Side-chain replacements in a minibinder for a GCN5-related N-acetyltransferase

The target was a bacterial GCN5-related N-acetyltransferase.

Target sequence: MKEEIKVRKACKKDIDKMLCLLKELFRMEGVDFDRKTQYNGLLFLMEKENRAAAFVAELDKEIIGMCTIQTLISTAKASYTAYIEDLCVDSDYRNKGVGGRLLEYCEKWCINNNINNIHLLADGRNKKALNFYKKNGWKTTDYTALTKALTNSFSEKVEVF

Starting binder sequence: MSKKEILKEAKEVLERILKDVAENPDQDMIYDDNVFYAKDKDGKSYLEVNGEKYLAEDVLKIQ

In silico complex, binder last:
Amino acid sequence: MKEEIKVRKACKKDIDKMLCLLKELFRMEGVDFDRKTQYNGLLFLMEKENRAAAFVAELDKEIIGMCTIQTLISTAKASYTAYIEDLCVDSDYRNKGVGGRLLEYCEKWCINNNINNIHLLADGRNKKALNFYKKNGWKTTDYTALTKALTNSFSEKVEVF
Amino acid sequence: MSKKEILKEAKEVLERILKDVAENPDQDMIYDDNVFYAKDKDGKSYLEVNGEKYLAEDVLKIQ
């Protein structure tokens, strides 16, 4: 039987299968997975219409891949730029072009929304992923991603003169 | 493969896509079997095959 991979916008009925993909992605990245939190995150993202979207890859009516996309305003370009996150493919379907189709769909989504710049962050230690992105026309930048956790903490008041 | 033959195959894919869209009206873009389908901001439906854009209504008329 010829396999036919379809990519489309995710619907709410897809969320349970998307959570299975995210759980494995988070496990590989060493990130905590909480079903309720991730479910609400996907639902929230999907309600943003033209500012964010979730996409699924489907084979024989089974969800085998996903990604999400969000936009930010770029002052340098006076336009929106897009960021892809949560790109993952079921391990049984890797090396079959699913990730490439998801990326191509994201690019078309951007063009259809008048967005000409698209970005993602990739783990620099994952040589397979980096080679995949390079093969699909992605270029590295000189910027380093930095993160800081913000917490509500109290410290003793320092006396000021 | 000739352009006419390519578009006849694309017509078959488009008919499948439109059935999906009818069942899930929030879908405004679908990529299936190398055919990219989308509605533009004016509500016109188009597809892209081998880098070329076509109006969906014109593709449906192909014999």

However plausible they seem, all structures and binding effects described here were predicted, and none was measured.

The first candidate put arginine in place of Ile30 and glutamate in place of Phe36. On the binder's first strand, Ile30 had rested against target Lys6, and on its second, Phe36 had covered the target's helical residues Tyr105 and Lys108. The calculation strongly disfavored the pair and gave no reliable bound arrangement. Adding charges at two nonpolar contacts was a likely cause, though their effects could not be separated.

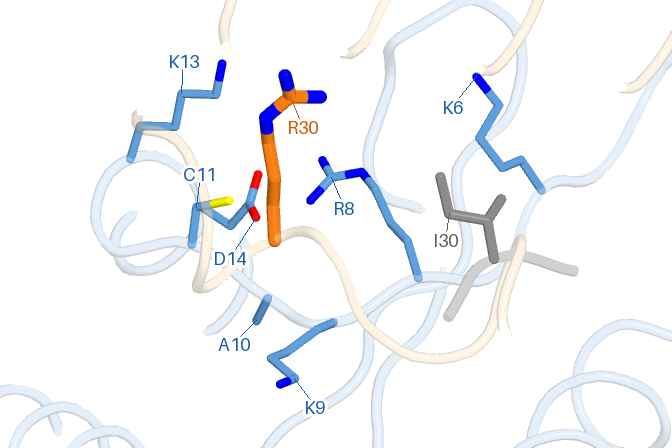
Arginine (orange) in place of binder Ile30 (gray), overlaid on the parent's pose, with target residues including Lys6 and Arg8 in blue. These views use one predicted model apiece and draw its polar contacts as dashes; the text goes by what most predictions agree on, which may be fewer bonds.

The next candidate carried lysine in place of Arg16, glutamate in place of Met29 and serine in place of Asp40. Arg16, in the binder's helix, had formed a salt bridge with target Glu4. Met29, on the first strand, had lain among target Tyr105, Lys108, Trp109 and Asn112, while Asp40 had no lasting contact. Predicted binding was severely impaired, and no dependable complex emerged. A carboxylate probably suited the aromatic surroundings of position 29 poorly, but the other replacements could also have been responsible.

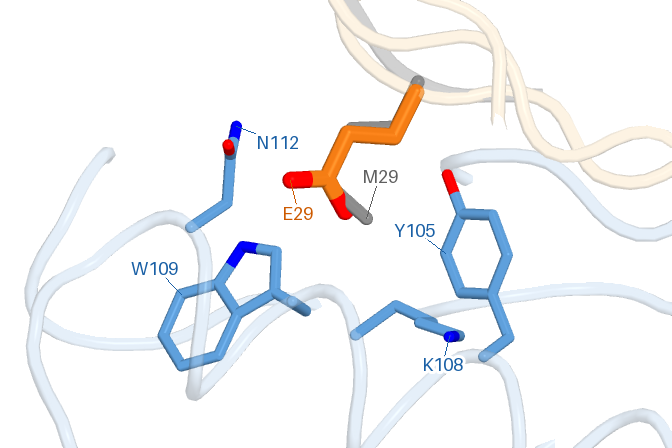
Glutamate in place of binder Met29, overlaid on the parent's pose beside target Tyr105, Lys108, Trp109 and Asn112.

Aspartate was then tried in place of Glu48, a third-strand residue that formed a salt bridge with target Lys108. The modelled interaction was essentially unchanged, and the starting design remained the parent sequence. Asp48 made the same bridge, suggesting that the flexible lysine could accommodate an acid shorter by one methylene group.

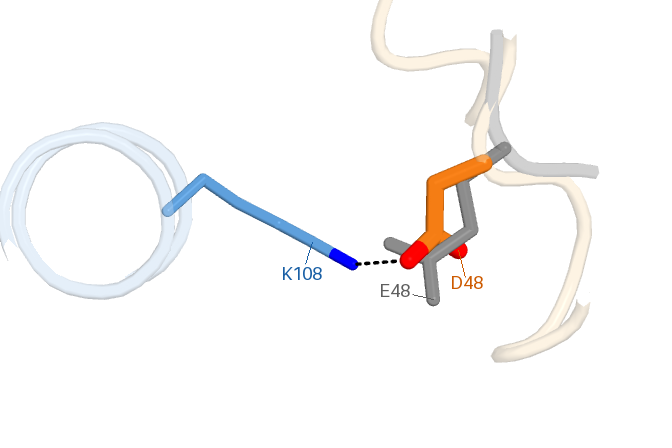
Aspartate in place of binder Glu48, with target Lys108.

Glutamine in place of Phe36 altered only the binder residue lying against target Tyr105 and Lys108. This candidate was heavily disfavored by the calculation, which could not place it with confidence. The patch appeared to need a broad ring, which a flexible polar amide could not imitate.

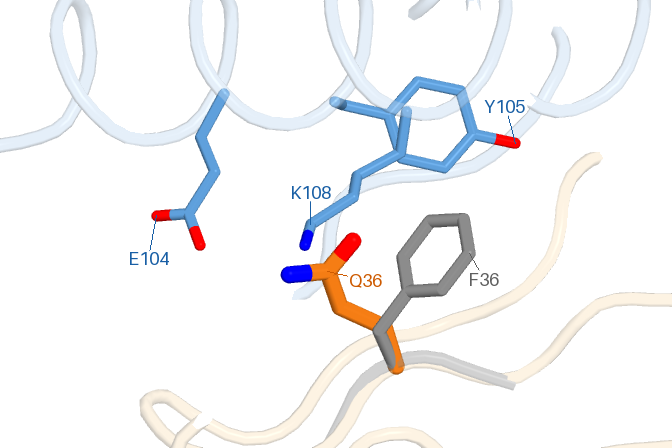
Glutamine in place of binder Phe36, overlaid on the parent's pose near target Glu104, Tyr105 and Lys108.

Another candidate combined glutamine in place of Asn24, glutamate in place of Gln27 and aspartate in place of Tyr31. In the binder's loop, Asn24 had grazed target Cys11 and Lys13, while Gln27 had lain along Arg8 and Lys9, hydrogen bonding to the latter's backbone. Tyr31 had paired its backbone with target Val7, contacted Arg101, Glu104 and Tyr105, and hydrogen bonded to Glu104. The modelled interaction became much weaker, with no well-defined pose. Losing a tyrosine that linked the target's strand and helix was a plausible, though unisolated, cause.

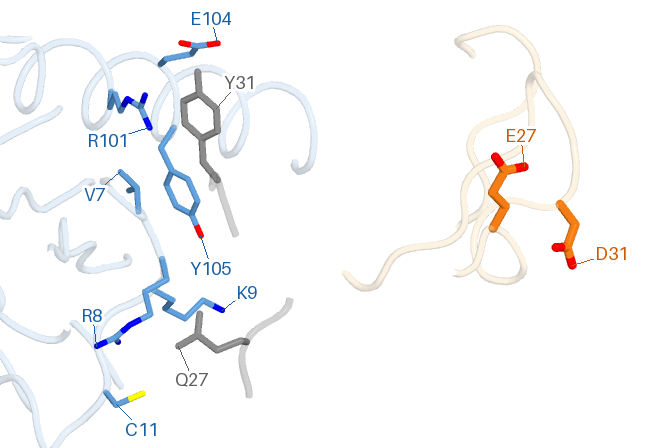
Aspartate in place of binder Tyr31 and glutamate in place of Gln27, overlaid on the parent's pose near target Val7, Arg8, Lys9, Arg101, Glu104 and Tyr105.

Tryptophan was next put in place of Phe36, the binder ring facing target Tyr105 and Lys108. The replacement was predicted to improve binding and entered the parent sequence. Trp36 kept both contacts and also reached target Glu104. Binder Tyr31 gave up Glu104, gaining contacts with target Ile5 and Val7 and a hydrogen bond to Arg101, while binder Met29 lost touch with target Asn112. The larger indole probably helped by covering more of the helix, perhaps aided by the adjustment of Tyr31.

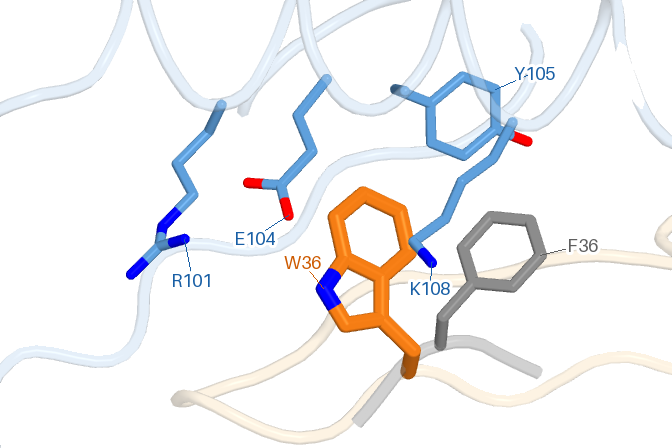
Tryptophan in place of binder Phe36, with target Arg101, Glu104, Tyr105 and Lys108.

Lysine in place of Arg16 was then examined alone. In the current parent, this arginine only brushed target Glu4. The calculation strongly disfavored the replacement and found no convincing complex. So faint a contact did not explain the loss, especially with the charge conserved. The result did caution against blaming position 29 alone for the earlier candidate that included Lys16.

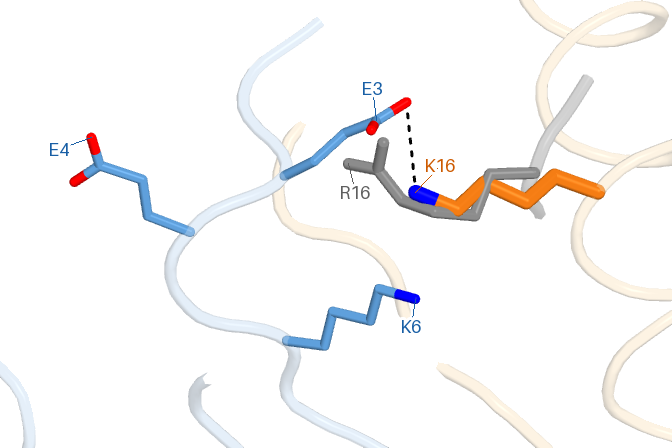
Lysine in place of binder Arg16, with target Glu3, Glu4 and Lys6.

The following candidate had serine in place of Asp26, tyrosine in place of Asp32 and alanine in place of Asp33. Asp26 had made a backbone hydrogen bond to target Lys9, and Asp32 had leaned on target Lys6. Asp33 had sat against the like-charged target Glu4 while pairing its backbone with Ile5. The modelled interaction became much stronger, and all three replacements were carried forward. Tyr32 spanned target Glu4 and Lys6, Ala33 still touched Glu4, and Ser26 scarcely reached Lys9, while binder Tyr31 lost its contact with Ile5. Relief of charge repulsion and added aromatic packing were both reasonable explanations, but neither was tested alone.

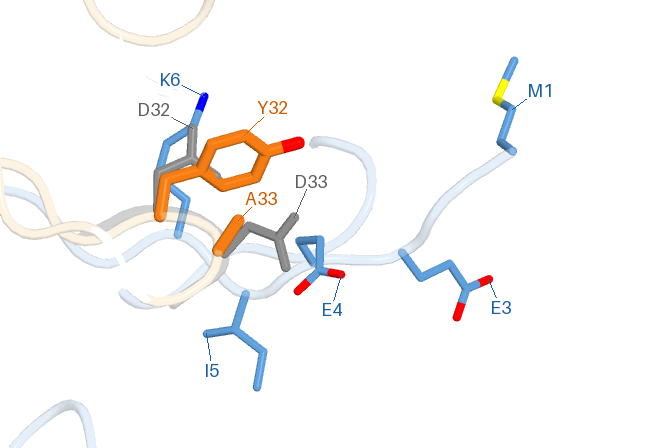
Alanine in place of binder Asp33 and tyrosine in place of Asp32, with target residues including Glu4, Ile5 and Lys6.

The binder's first strand then received threonine in place of Ile30, valine in place of Tyr31 and arginine in place of Tyr32. On the target, Ile30 had contacted Lys6, Tyr31 had engaged Val7 and Arg101, and Tyr32 had covered Glu4 and Lys6. Binding was predicted to suffer greatly, and no trustworthy pose was obtained. Removing two rings and a nonpolar neighbor together probably stripped away the packing that supported the pairing of binder and target strands.

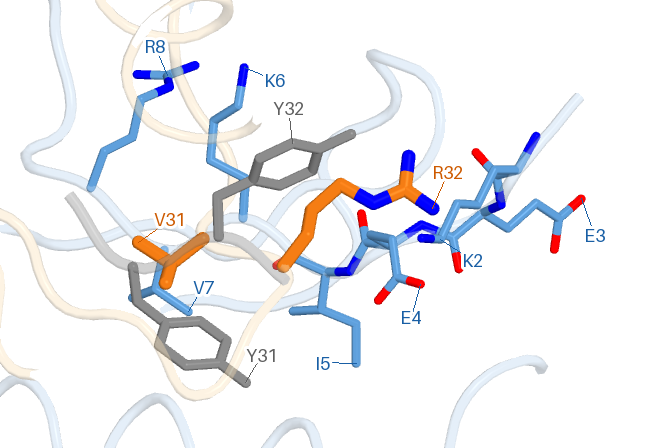
Valine in place of binder Tyr31 and arginine in place of Tyr32, overlaid on the parent's pose along target Lys2 through Arg8.

Tryptophan in place of Tyr32 was paired with phenylalanine in place of Trp36. The former residue had touched target Glu4 and Lys6, and the latter Glu104, Tyr105 and Lys108. The calculation showed no clear preference, so the parent sequence stood. Trp32 kept both contacts and added a hydrogen bond to the Glu4 backbone, whereas Phe36 fell short of Glu104. Binder Tyr31 regained target Glu104 and Tyr105 but stopped packing against Val7, and Ala33 left Glu4. A gain at position 32 may have offset a loss at 36, or both may have mattered little in this setting.

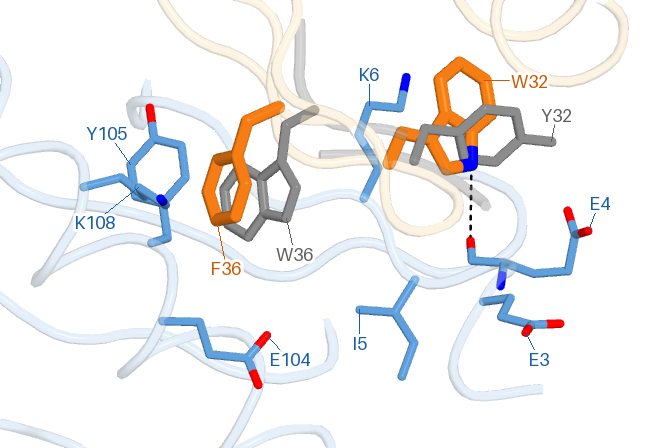
Tryptophan in place of binder Tyr32 and phenylalanine in place of Trp36, with target Glu4, Lys6, Glu104, Tyr105 and Lys108.

Glycine was tried in place of Ser26, a loop residue in marginal contact with target Lys9. Predicted binding stayed about level, and serine was retained. Gly26 was just as peripheral, suggesting that the serine side chain contributed little.

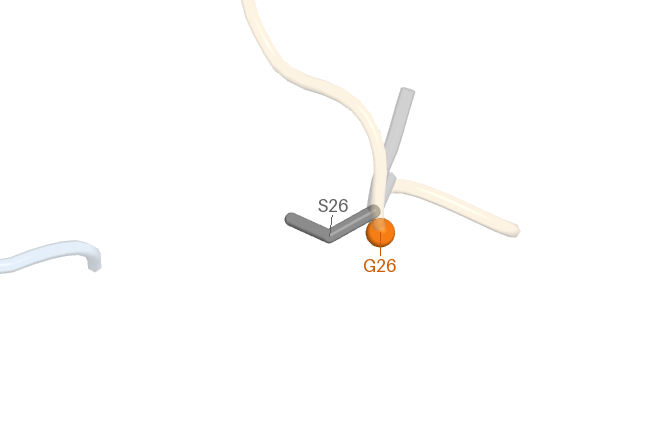
Glycine in place of binder Ser26, with no target residue near enough to be drawn.

A further candidate placed tyrosine in place of Met29, valine in place of Ile30 and phenylalanine in place of Tyr32. Met29 had nestled against target Tyr105, Lys108 and Trp109, Ile30 against Lys6, and Tyr32 against Glu4 and Lys6. The modelled interaction weakened sharply. Tyr29 kept the backbone hydrogen bond to Tyr105 but missed Trp109, and Val30 only skimmed Lys6, Val7 and Tyr105. Since Phe32 preserved its contacts, poorer packing at positions 29 and 30 seemed the likelier cause.

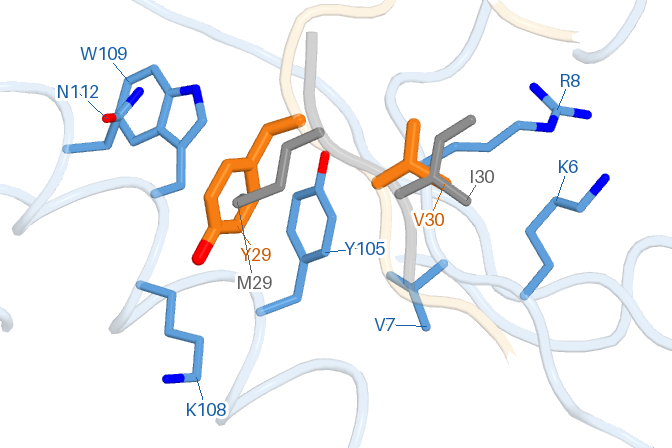
Tyrosine in place of binder Met29 and valine in place of Ile30, with target residues including Lys6, Tyr105, Lys108 and Trp109.

Aspartate in place of Asn24 came together with valine in place of Leu47. Asn24 had hardly met target Cys11, and Leu47, on the third strand, had no persistent target contact. The calculation favored this candidate, which became the parent sequence. Neither new residue gained a contact, but binder Val13 now met target Met1, and the Ser26 backbone hydrogen bonded to target Lys9. The benefit may have been indirect, through a small change in how the binder sat, and could not be assigned to either replacement.

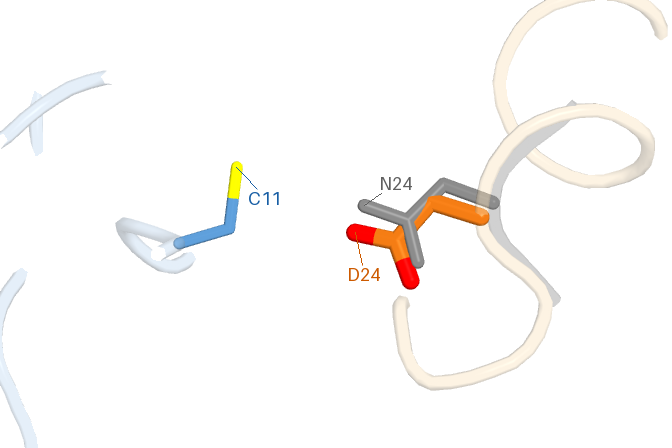
Aspartate in place of binder Asn24, with target Cys11.

Tryptophan was then put in place of Ile30, which still rested on target Lys6. This was predicted to impair binding severely. Trp30 touched both Lys6 and Arg8, and binder Trp36 gained a hydrogen bond to target Glu104. However, binder Gln27 lost its packing against Arg8, and Ser26 its bond to Lys9. The bulky indole seemed to win its extra contact by displacing the adjoining loop.

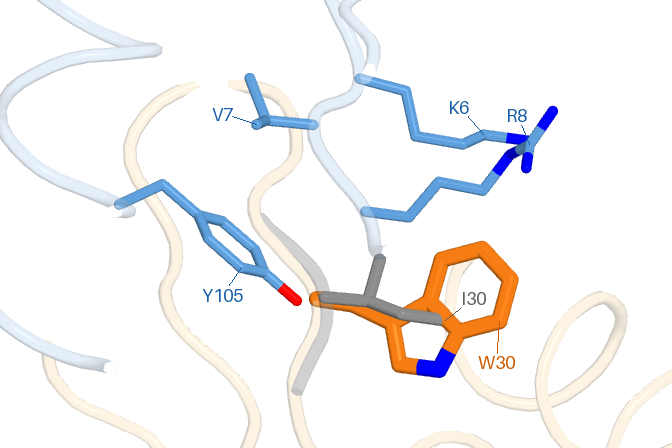
Tryptophan in place of binder Ile30, with target Lys6, Val7, Arg8 and Tyr105.

Tyrosine in place of Met29 was next examined by itself. The methionine had contacted target Tyr105, Lys108 and Trp109, with a backbone hydrogen bond to Tyr105. The modelled interaction got weaker. Tyr29 retained all these contacts, although binder Val13 parted from target Met1. The local contacts gave no clear explanation, but a rigid ring may have fitted less closely than a pliable thioether chain.

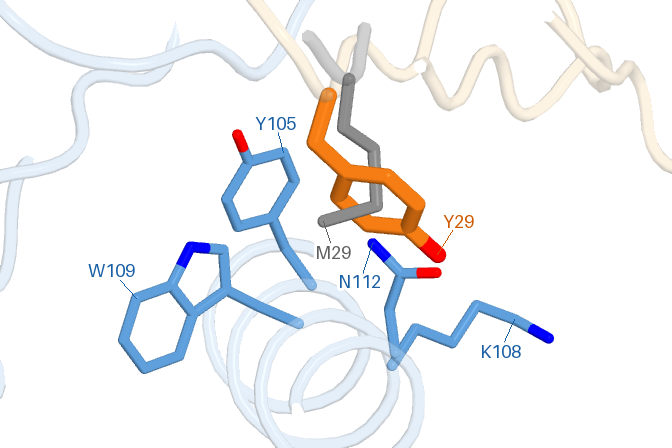
Tyrosine in place of binder Met29, with target Tyr105, Lys108, Trp109 and Asn112.

Another candidate carried asparagine in place of Asp20 and proline in place of Tyr32. From the binder's helix, Asp20 had formed a salt bridge with target Lys6, while Tyr32 had lain across Glu4 and Lys6. The pair was strongly disfavored by the calculation and yielded no credible bound structure. Asparagine lacked the charge for the bridge, and proline lacked both an aromatic ring and the backbone amide hydrogen used in strand pairing, so either could have caused the loss.

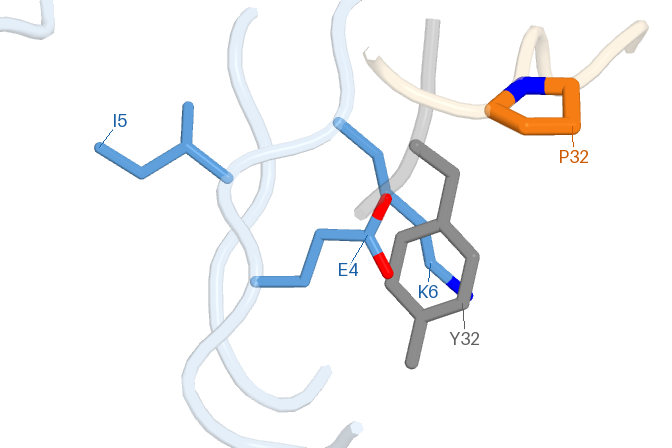
Proline in place of binder Tyr32, with target Glu4, Ile5 and Lys6.

The best design overall thus carried Asp24, Ser26, Tyr32, Ala33, Trp36 and Val47. The calculation favored it greatly over the starting design and modelled its interface with confidence.

Final binder sequence: MSKKEILKEAKEVLERILKDVAEDPSQDMIYYANVWYAKDKDGKSYVEVNGEKYLAEDVLKIQ

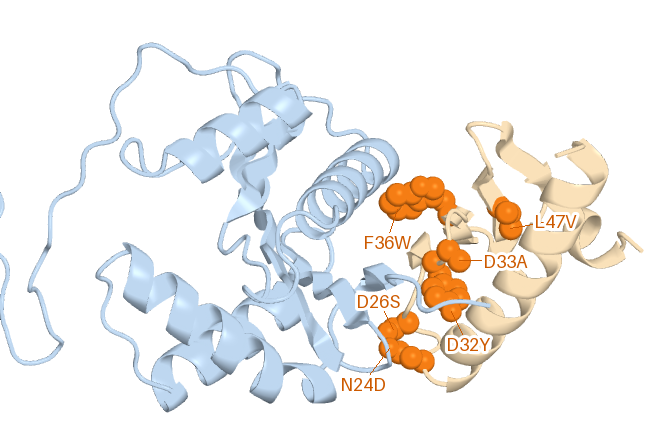
The final complex, with the target in pale blue, the binder in pale orange and side chains that differ from the start as orange spheres.

Taken together, the predictions favored a binder that paired one strand with the target at Val7 and covered the neighboring helix with nonpolar side chains. Against target Tyr105 and Lys108, they preferred flexible methionine at binder position 29 and an aromatic ring at 36, where tryptophan surpassed phenylalanine in the only direct comparison. Along the paired strand, they favored a medium-sized aliphatic residue, Ile30, and, on the evidence of combined replacements, Tyr31, an aromatic residue at 32 and uncharged alanine at 33 beside target Glu4. Around this center, the preferred designs kept Asp20 opposite target Lys6, Gln27 along Arg8 and Lys9, and an acid at 48 opposite Lys108. The predictions argued against glutamine at 36, tryptophan at 30, tyrosine at 29 and, for unclear reasons, lysine at 16. Less directly, they also argued against charged residues at 29 through 31 and proline in the paired strand.